The surface our binder covers is mostly helix, with a few loop residues at its edges. Small and oily side chains lie among many acidic ones, and a couple of arginines add positive charge. It belongs to CutA, a periplasmic divalent cation tolerance protein from Sphingomonadales.

Here is the target sequence, which may be one domain of the protein: MGRTCAGTARVSDNGAALIWCPFPDVESAKAAAQVLLEERLVACANIAPAMTSVFRYKDKVQSATEAGALFKTTGALLDAAIERLAALHPYDTPAISGWHADSAPQTTVGWLHDETVGGD

And here is our starting minibinder, 65 residues that meet the target through two helices: SNMSLKEIRNELWRGFRAAAAALRKARKSGEITQDEMDRAVKAAFRLYRRALRKVKRAFKKEKQQ

Co-folded model of the target and the binder:
């Protein structure tokens, strides 16, 4: 095995990853979370039930009350989880952001692996 | 009749999910390591994305004709 793009030296692939995404309401966030958990693409979702979103849409600054969801997964599953979330989301172009955690306790990382495609 | 792009995407996703489920089973049985599983899951997802990209191009080409 070479040291090419195949994940050698990508410490983040074996670690924790996070996804943030707003939703129109808690119920839509819960519905997406249930599918992602069922498919073992994420280990959990933390849902904030009410936040004020301020954004530009069709050249106007607007605001709305939304729910926010933080999904937790492994680095190896981050892109797959994002792809699935985009397909499940009620918006046509949901504002999904994902990133690798710089560090996490080994017990957290182990739990993420245990609860996802990589775990028992 | 003819499958839509959405329907084809769903079929390709089912394929990725089946590969991931098989890899999980192999990991639980000890046939592969966690590191091997992580690499294989990423590879399976990349194959899904490549296949989907080809399908999207084919649909775009049909529209131009």

Every structure and binding outcome we discuss comes from a prediction model, and none is measured in an assay. Each variant is built on the current lead, the best design so far, and compared with it.

## Variant 1: D35Q

We begin with D35Q, which leaves predicted binding about unchanged. The aspartate, in the binder's second helix, hydrogen-bonds to target N14. Glutamine finds no lasting partner, while binder R24 gains a hydrogen bond to the backbone of target V117. The bond to N14 seems dispensable here, or perhaps compensated. We keep the starting design.

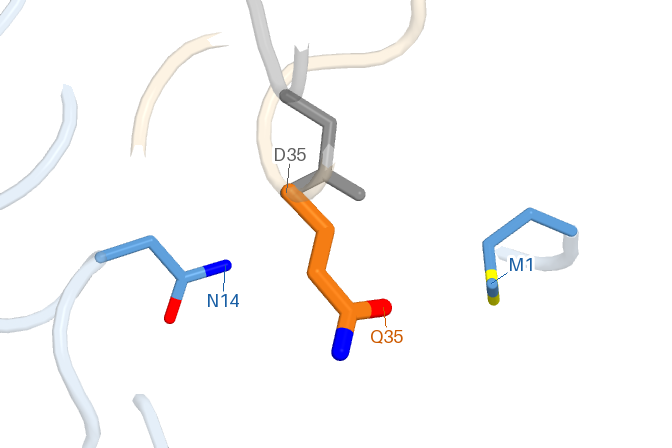
D35Q near target M1 and N14, with the old side chain gray, the new one orange and target residues blue. These views use one predicted model apiece and draw its polar contacts as dashes; some don't hold up in repeat predictions, and the text doesn't count them.

## Variant 2: F45L

F45L is predicted to weaken binding. Further along the second helix, the phenylalanine lies against target D79, A80 and E83. With leucine, the model cannot place the binder confidently. Both residues are hydrophobic, so the ring's size and flat face probably matter. F45 stays.

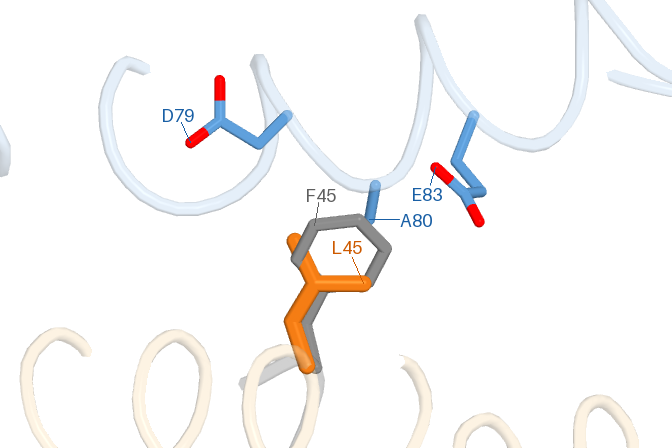
F45L beside target D79, A80 and E83.

## Variant 3: R17L and M37Q

Together, R17L and M37Q bring a large predicted gain. In the first helix, leucine rests against target E39, as arginine did. In the second, methionine lay against target V117 and G118; glutamine still touches V117 and also hydrogen-bonds to its backbone. Elsewhere, binder D38 replaces Q34 as the hydrogen-bond partner of target H113, and binder A20 loses touch with target V117.

An amide suits an exposed backbone, but we cannot divide the credit from this variant. Both edits enter the current lead.

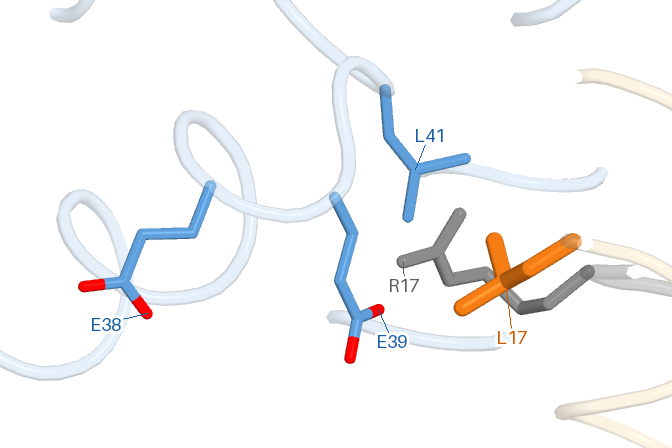
R17L with target E38, E39 and L41.

## Variant 4: D38G

With D38G, the design is predicted to bind worse. The binder's aspartate sits against target N14 and A76 and hydrogen-bonds to H113, whereas glycine only grazes A76. Losing those contacts is a likely cause, and glycine also tends to loosen a helix. We drop the edit.

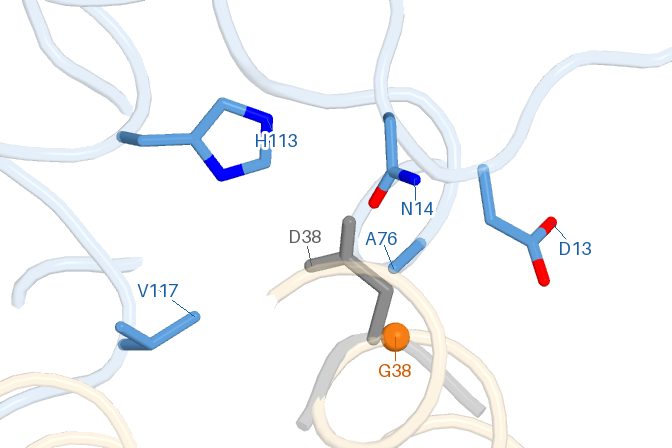
D38G among target D13, N14, A76, H113 and V117.

## Variant 5: W13Y

Next is W13Y, and the predicted loss is large. This tryptophan in the first helix lies against target L41, A80 and R84 and hydrogen-bonds to E39. Tyrosine leaves us without a reliable model of the complex. It is also aromatic and can donate a hydrogen bond, but presumably cannot match the reach and shape of the double ring. W13 stays.

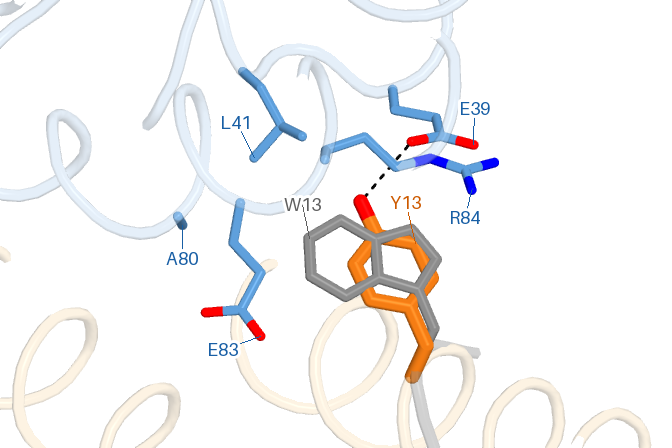
W13Y with target E39, L41, A80, E83 and R84.

## Variant 6: F45L

F45L, now made in the current lead, is predicted to weaken binding greatly. Again the ring over target D79, A80 and E83 is gone, and again the binder's placement becomes uncertain. The edits at binder positions 17 and 37 apparently cannot make up for it, so we keep phenylalanine.

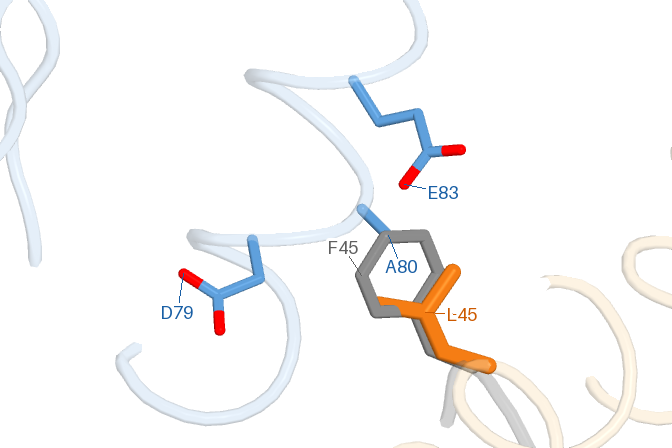
F45L against target D79, A80 and E83.

## Variant 7: R49H

R49H gives a predicted loss. The arginine in the second helix only brushes target E83, while histidine presses against it and forms a hydrogen bond. Meanwhile, binder Q37 loses its packing against target V117. That, or giving up positive charge near an acid, may outweigh the closer contact. Arginine remains.

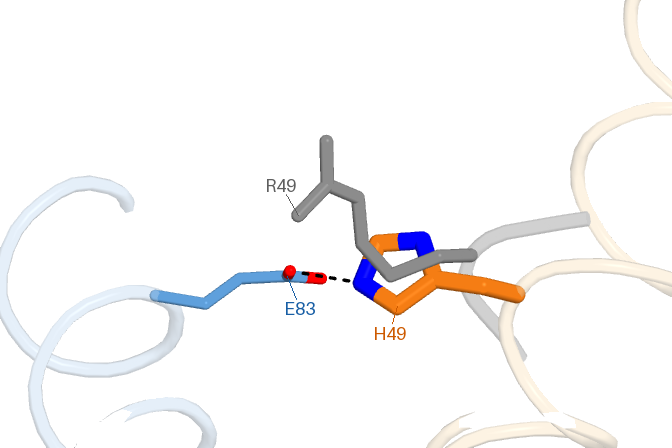
R49H next to target E83.

## Variant 8: D38N

D38N is predicted to strengthen binding. Asparagine keeps the contact with target A76, adds one with D13, and hydrogen-bonds to N14 instead of H113. Binder A20 regains target V117, binder Q37 shifts its packing from V117 to G118, and binder Q34 bonds to the G118 backbone.

Unlike glycine, asparagine preserves the aspartate's size and polarity. It removes the negative charge, which plausibly helps beside the target's acidic D13. This becomes the current lead.

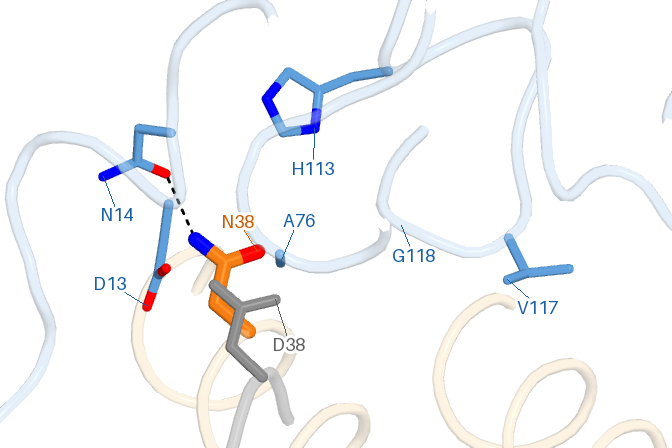
D38N with target D13, N14, A76, H113, V117 and G118.

## Variant 9: V41I

For V41I, we see a predicted gain. The valine in the second helix grazes target A76 and L77; isoleucine also reaches V117 and G118, though just as lightly. Binder R24 and R27 pick up target D120, the latter by a salt bridge, while binder Q37 and K42 each lose some packing. The extra carbon may fill this hydrophobic gap a little better. We carry I41 forward.

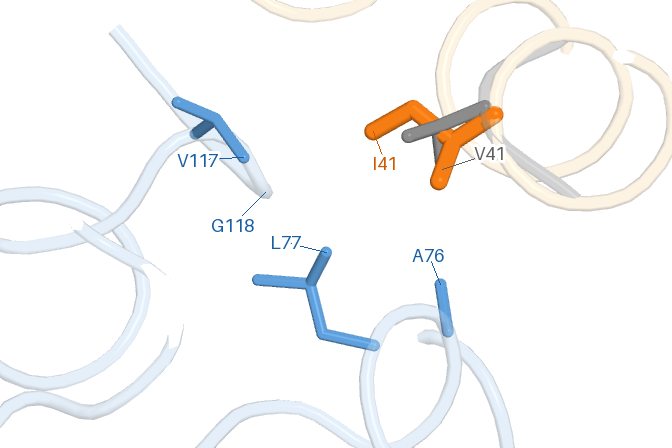
V41I among target A76, L77, V117 and G118.

## Variant 10: I41M

At the same position, I41M is predicted to bind worse. Methionine makes firmer contact with target L77 and V117 than isoleucine does, but binder Q37 loses its packing and backbone hydrogen bond at target G119. Perhaps the longer, more flexible chain disturbs the fit nearby. Isoleucine stays.

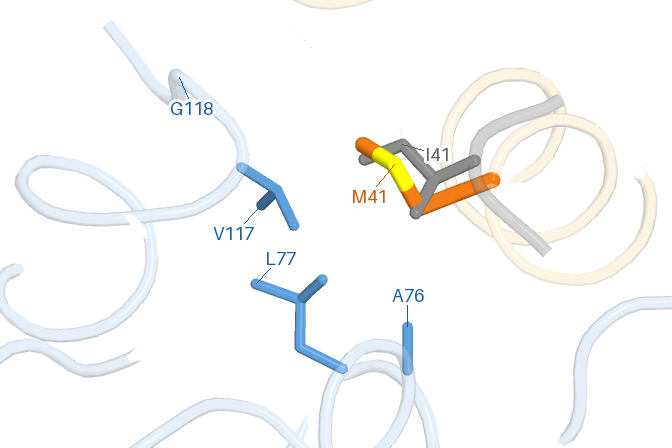
I41M with target A76, L77, V117 and G118.

## Variant 11: L17N and D35L

Combining L17N and D35L produces a large predicted loss. Asparagine hydrogen-bonds to target E39 where leucine packed against it, and the new leucine at binder position 35 only skims target N14, without the aspartate's hydrogen bond. Binder A20 and R24 lose contacts too, although Q34, Q37 and K42 gain some.

Since D35Q gave up the same bond with little effect, we might suspect position 17, but neither edit is isolated. We keep neither.

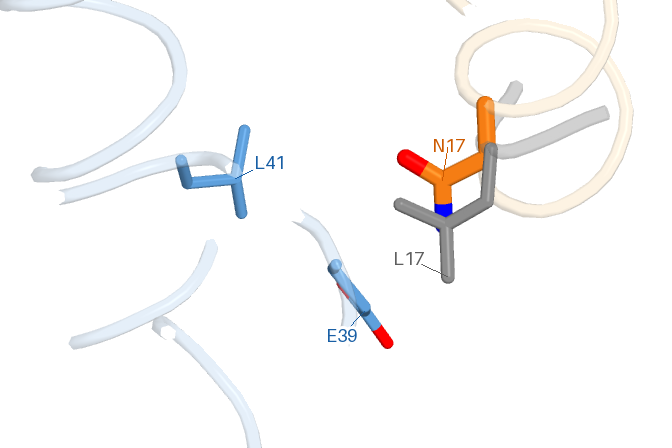
L17N beside target E39 and L41.

## Variant 12: L17R and A20L

L17R with A20L makes no clear difference to predicted binding. Arginine lies against target E39, like the leucine it replaces. One turn along the first helix, alanine touched target V117, and leucine reaches L77 instead. Binder K28 gains a salt bridge to target D120, and binder R24 changes partners. The edits could both be neutral, or they could cancel. The current lead is unchanged.

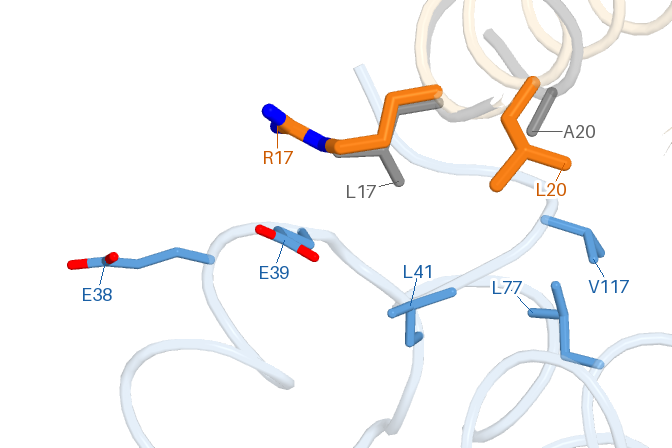
L17R and A20L with target E38, E39, L41, L77 and V117.

## Variant 13: L17F

L17F is predicted to bind much worse. Phenylalanine rests against target E39 just as leucine does, so the contacts do not explain the result. The rigid ring may simply be a poor shape for this spot. We retain leucine.

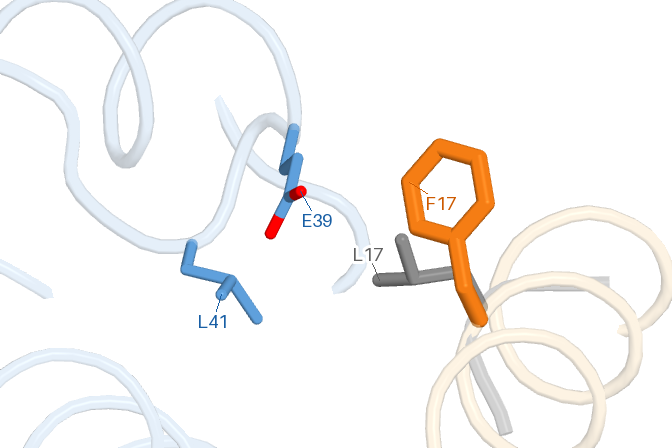
L17F near target E39 and L41.

## Variant 14: R39K

After R39K, predicted binding is much the same. This arginine in the second helix has no persistent contact with the target, and lysine merely brushes target G7. Exchanging one positive side chain for another at the margin seems to matter little. We leave arginine in place.

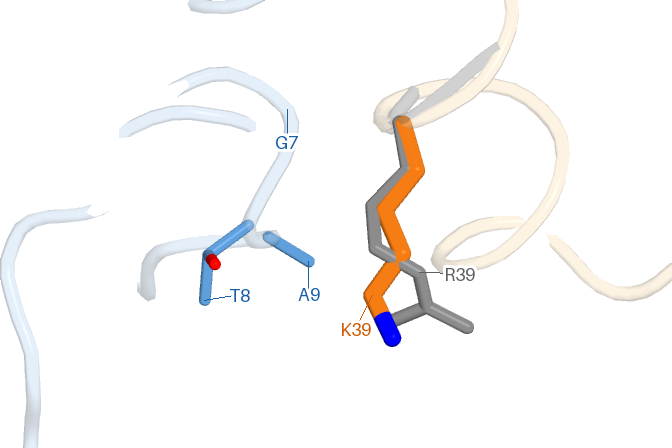
R39K near target G7, T8 and A9.

## Variant 15: Y48R

The edit Y48R is predicted to weaken binding. In the second helix, tyrosine lies against target E83, and arginine forms a salt bridge with it instead. Other contacts shift, including the loss of binder Q37's packing on target G119. An exposed salt bridge competes with water and may be worth less than the ring's packing. Y48 stays.

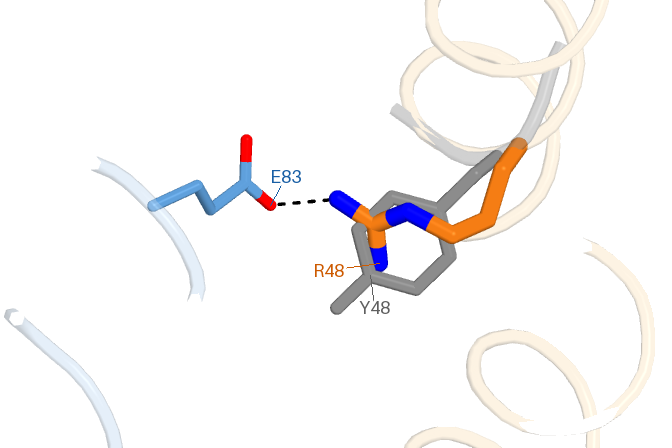
Y48R beside target E83.

## Variant 16: R24P

R24P brings a predicted loss. This arginine in the first helix sits near the like-charged target R40, yet packs against R40, V117 and D120 and hydrogen-bonds to the backbone of D114 and T116. Proline touches only target G119, and binder R27 loses its salt bridge to target D120. The lost contacts, along with proline's tendency to distort helices, probably outweigh any relief from repulsion. We keep R24.

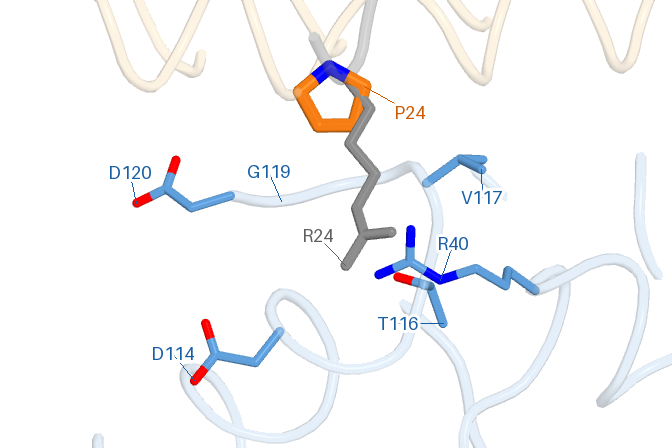
R24P with target R40, D114, T116, V117, G119 and D120.

## Variant 17: A20L

On its own, A20L is predicted to bind better. Leucine trades alanine's contact with target V117 for one with L77, a natural hydrophobic pairing. Binder K28 takes over the salt bridge to target D120 from R27, and binder I41 settles against target A76, though binder R24 loses some contacts.

Variant 12 differs from this one only by arginine at position 17, which suggests that the arginine cancelled the benefit there. A20L joins the current lead.

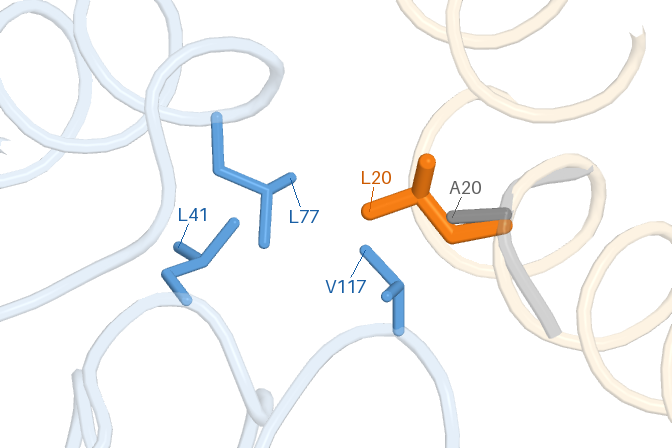
A20L with target L41, L77 and V117.

## Variant 18: F45D

With F45D, the predicted loss is large. Aspartate still touches target A80, but gives up the ring's packing on D79 and E83 and puts a negative charge close to D79. Binder W13 and I41 lose packing as well. Repulsion probably compounds the missing ring, whose absence alone seemed costly with leucine. F45 remains.

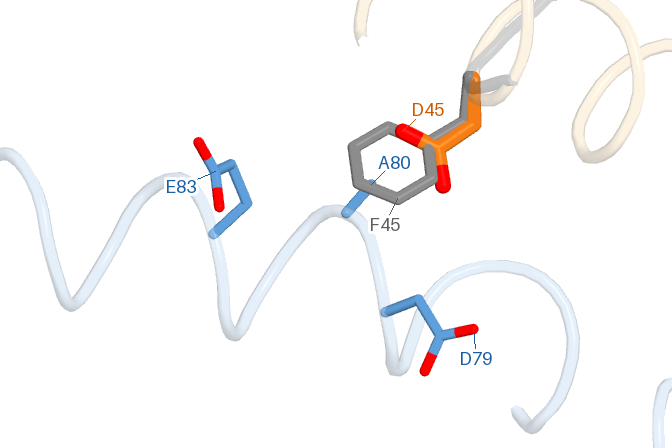
F45D with target D79, A80 and E83.

## What this target wants

Our best design is variant 17, which carries R17L, A20L, M37Q, D38N and V41I. It is predicted to bind much better than the start, with a confidently modelled interface.

Here is its sequence: SNMSLKEIRNELWRGFLAALAALRKARKSGEITQDEQNRAIKAAFRLYRRALRKVKRAFKKEKQQ

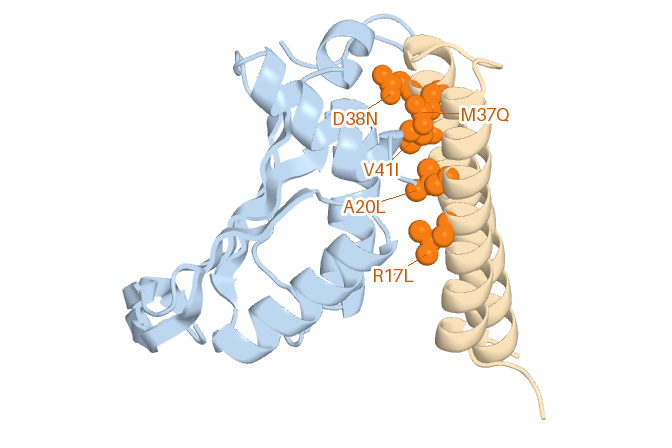
The final complex, with the target pale blue, the binder pale orange and side chains that differ from the start as orange spheres.

The predictions favor large aromatic anchors around target A80: binder W13, which also reaches target E39, L41 and R84, and binder F45, across target D79 and E83. They favor medium aliphatic side chains nearby, with binder L17 on target E39, L20 on target L77, and I41 against target A76 and V117.

At the polar edge, they favor a neutral amide at binder position 38, bonding to target N14. Binder Q37 bonds to the backbone of target V117, though its contribution is never isolated. Binder R24 is worth keeping for its broad contacts, as are Y48 and R49 beside target E83.

The predictions argue against shrinking either anchor, placing an acid next to target D79, putting phenylalanine at binder position 17 or methionine at 41, and replacing well-connected helical residues with glycine or proline. And as binder positions 48 and 49 show, a new salt bridge or hydrogen bond need not bring a predicted gain.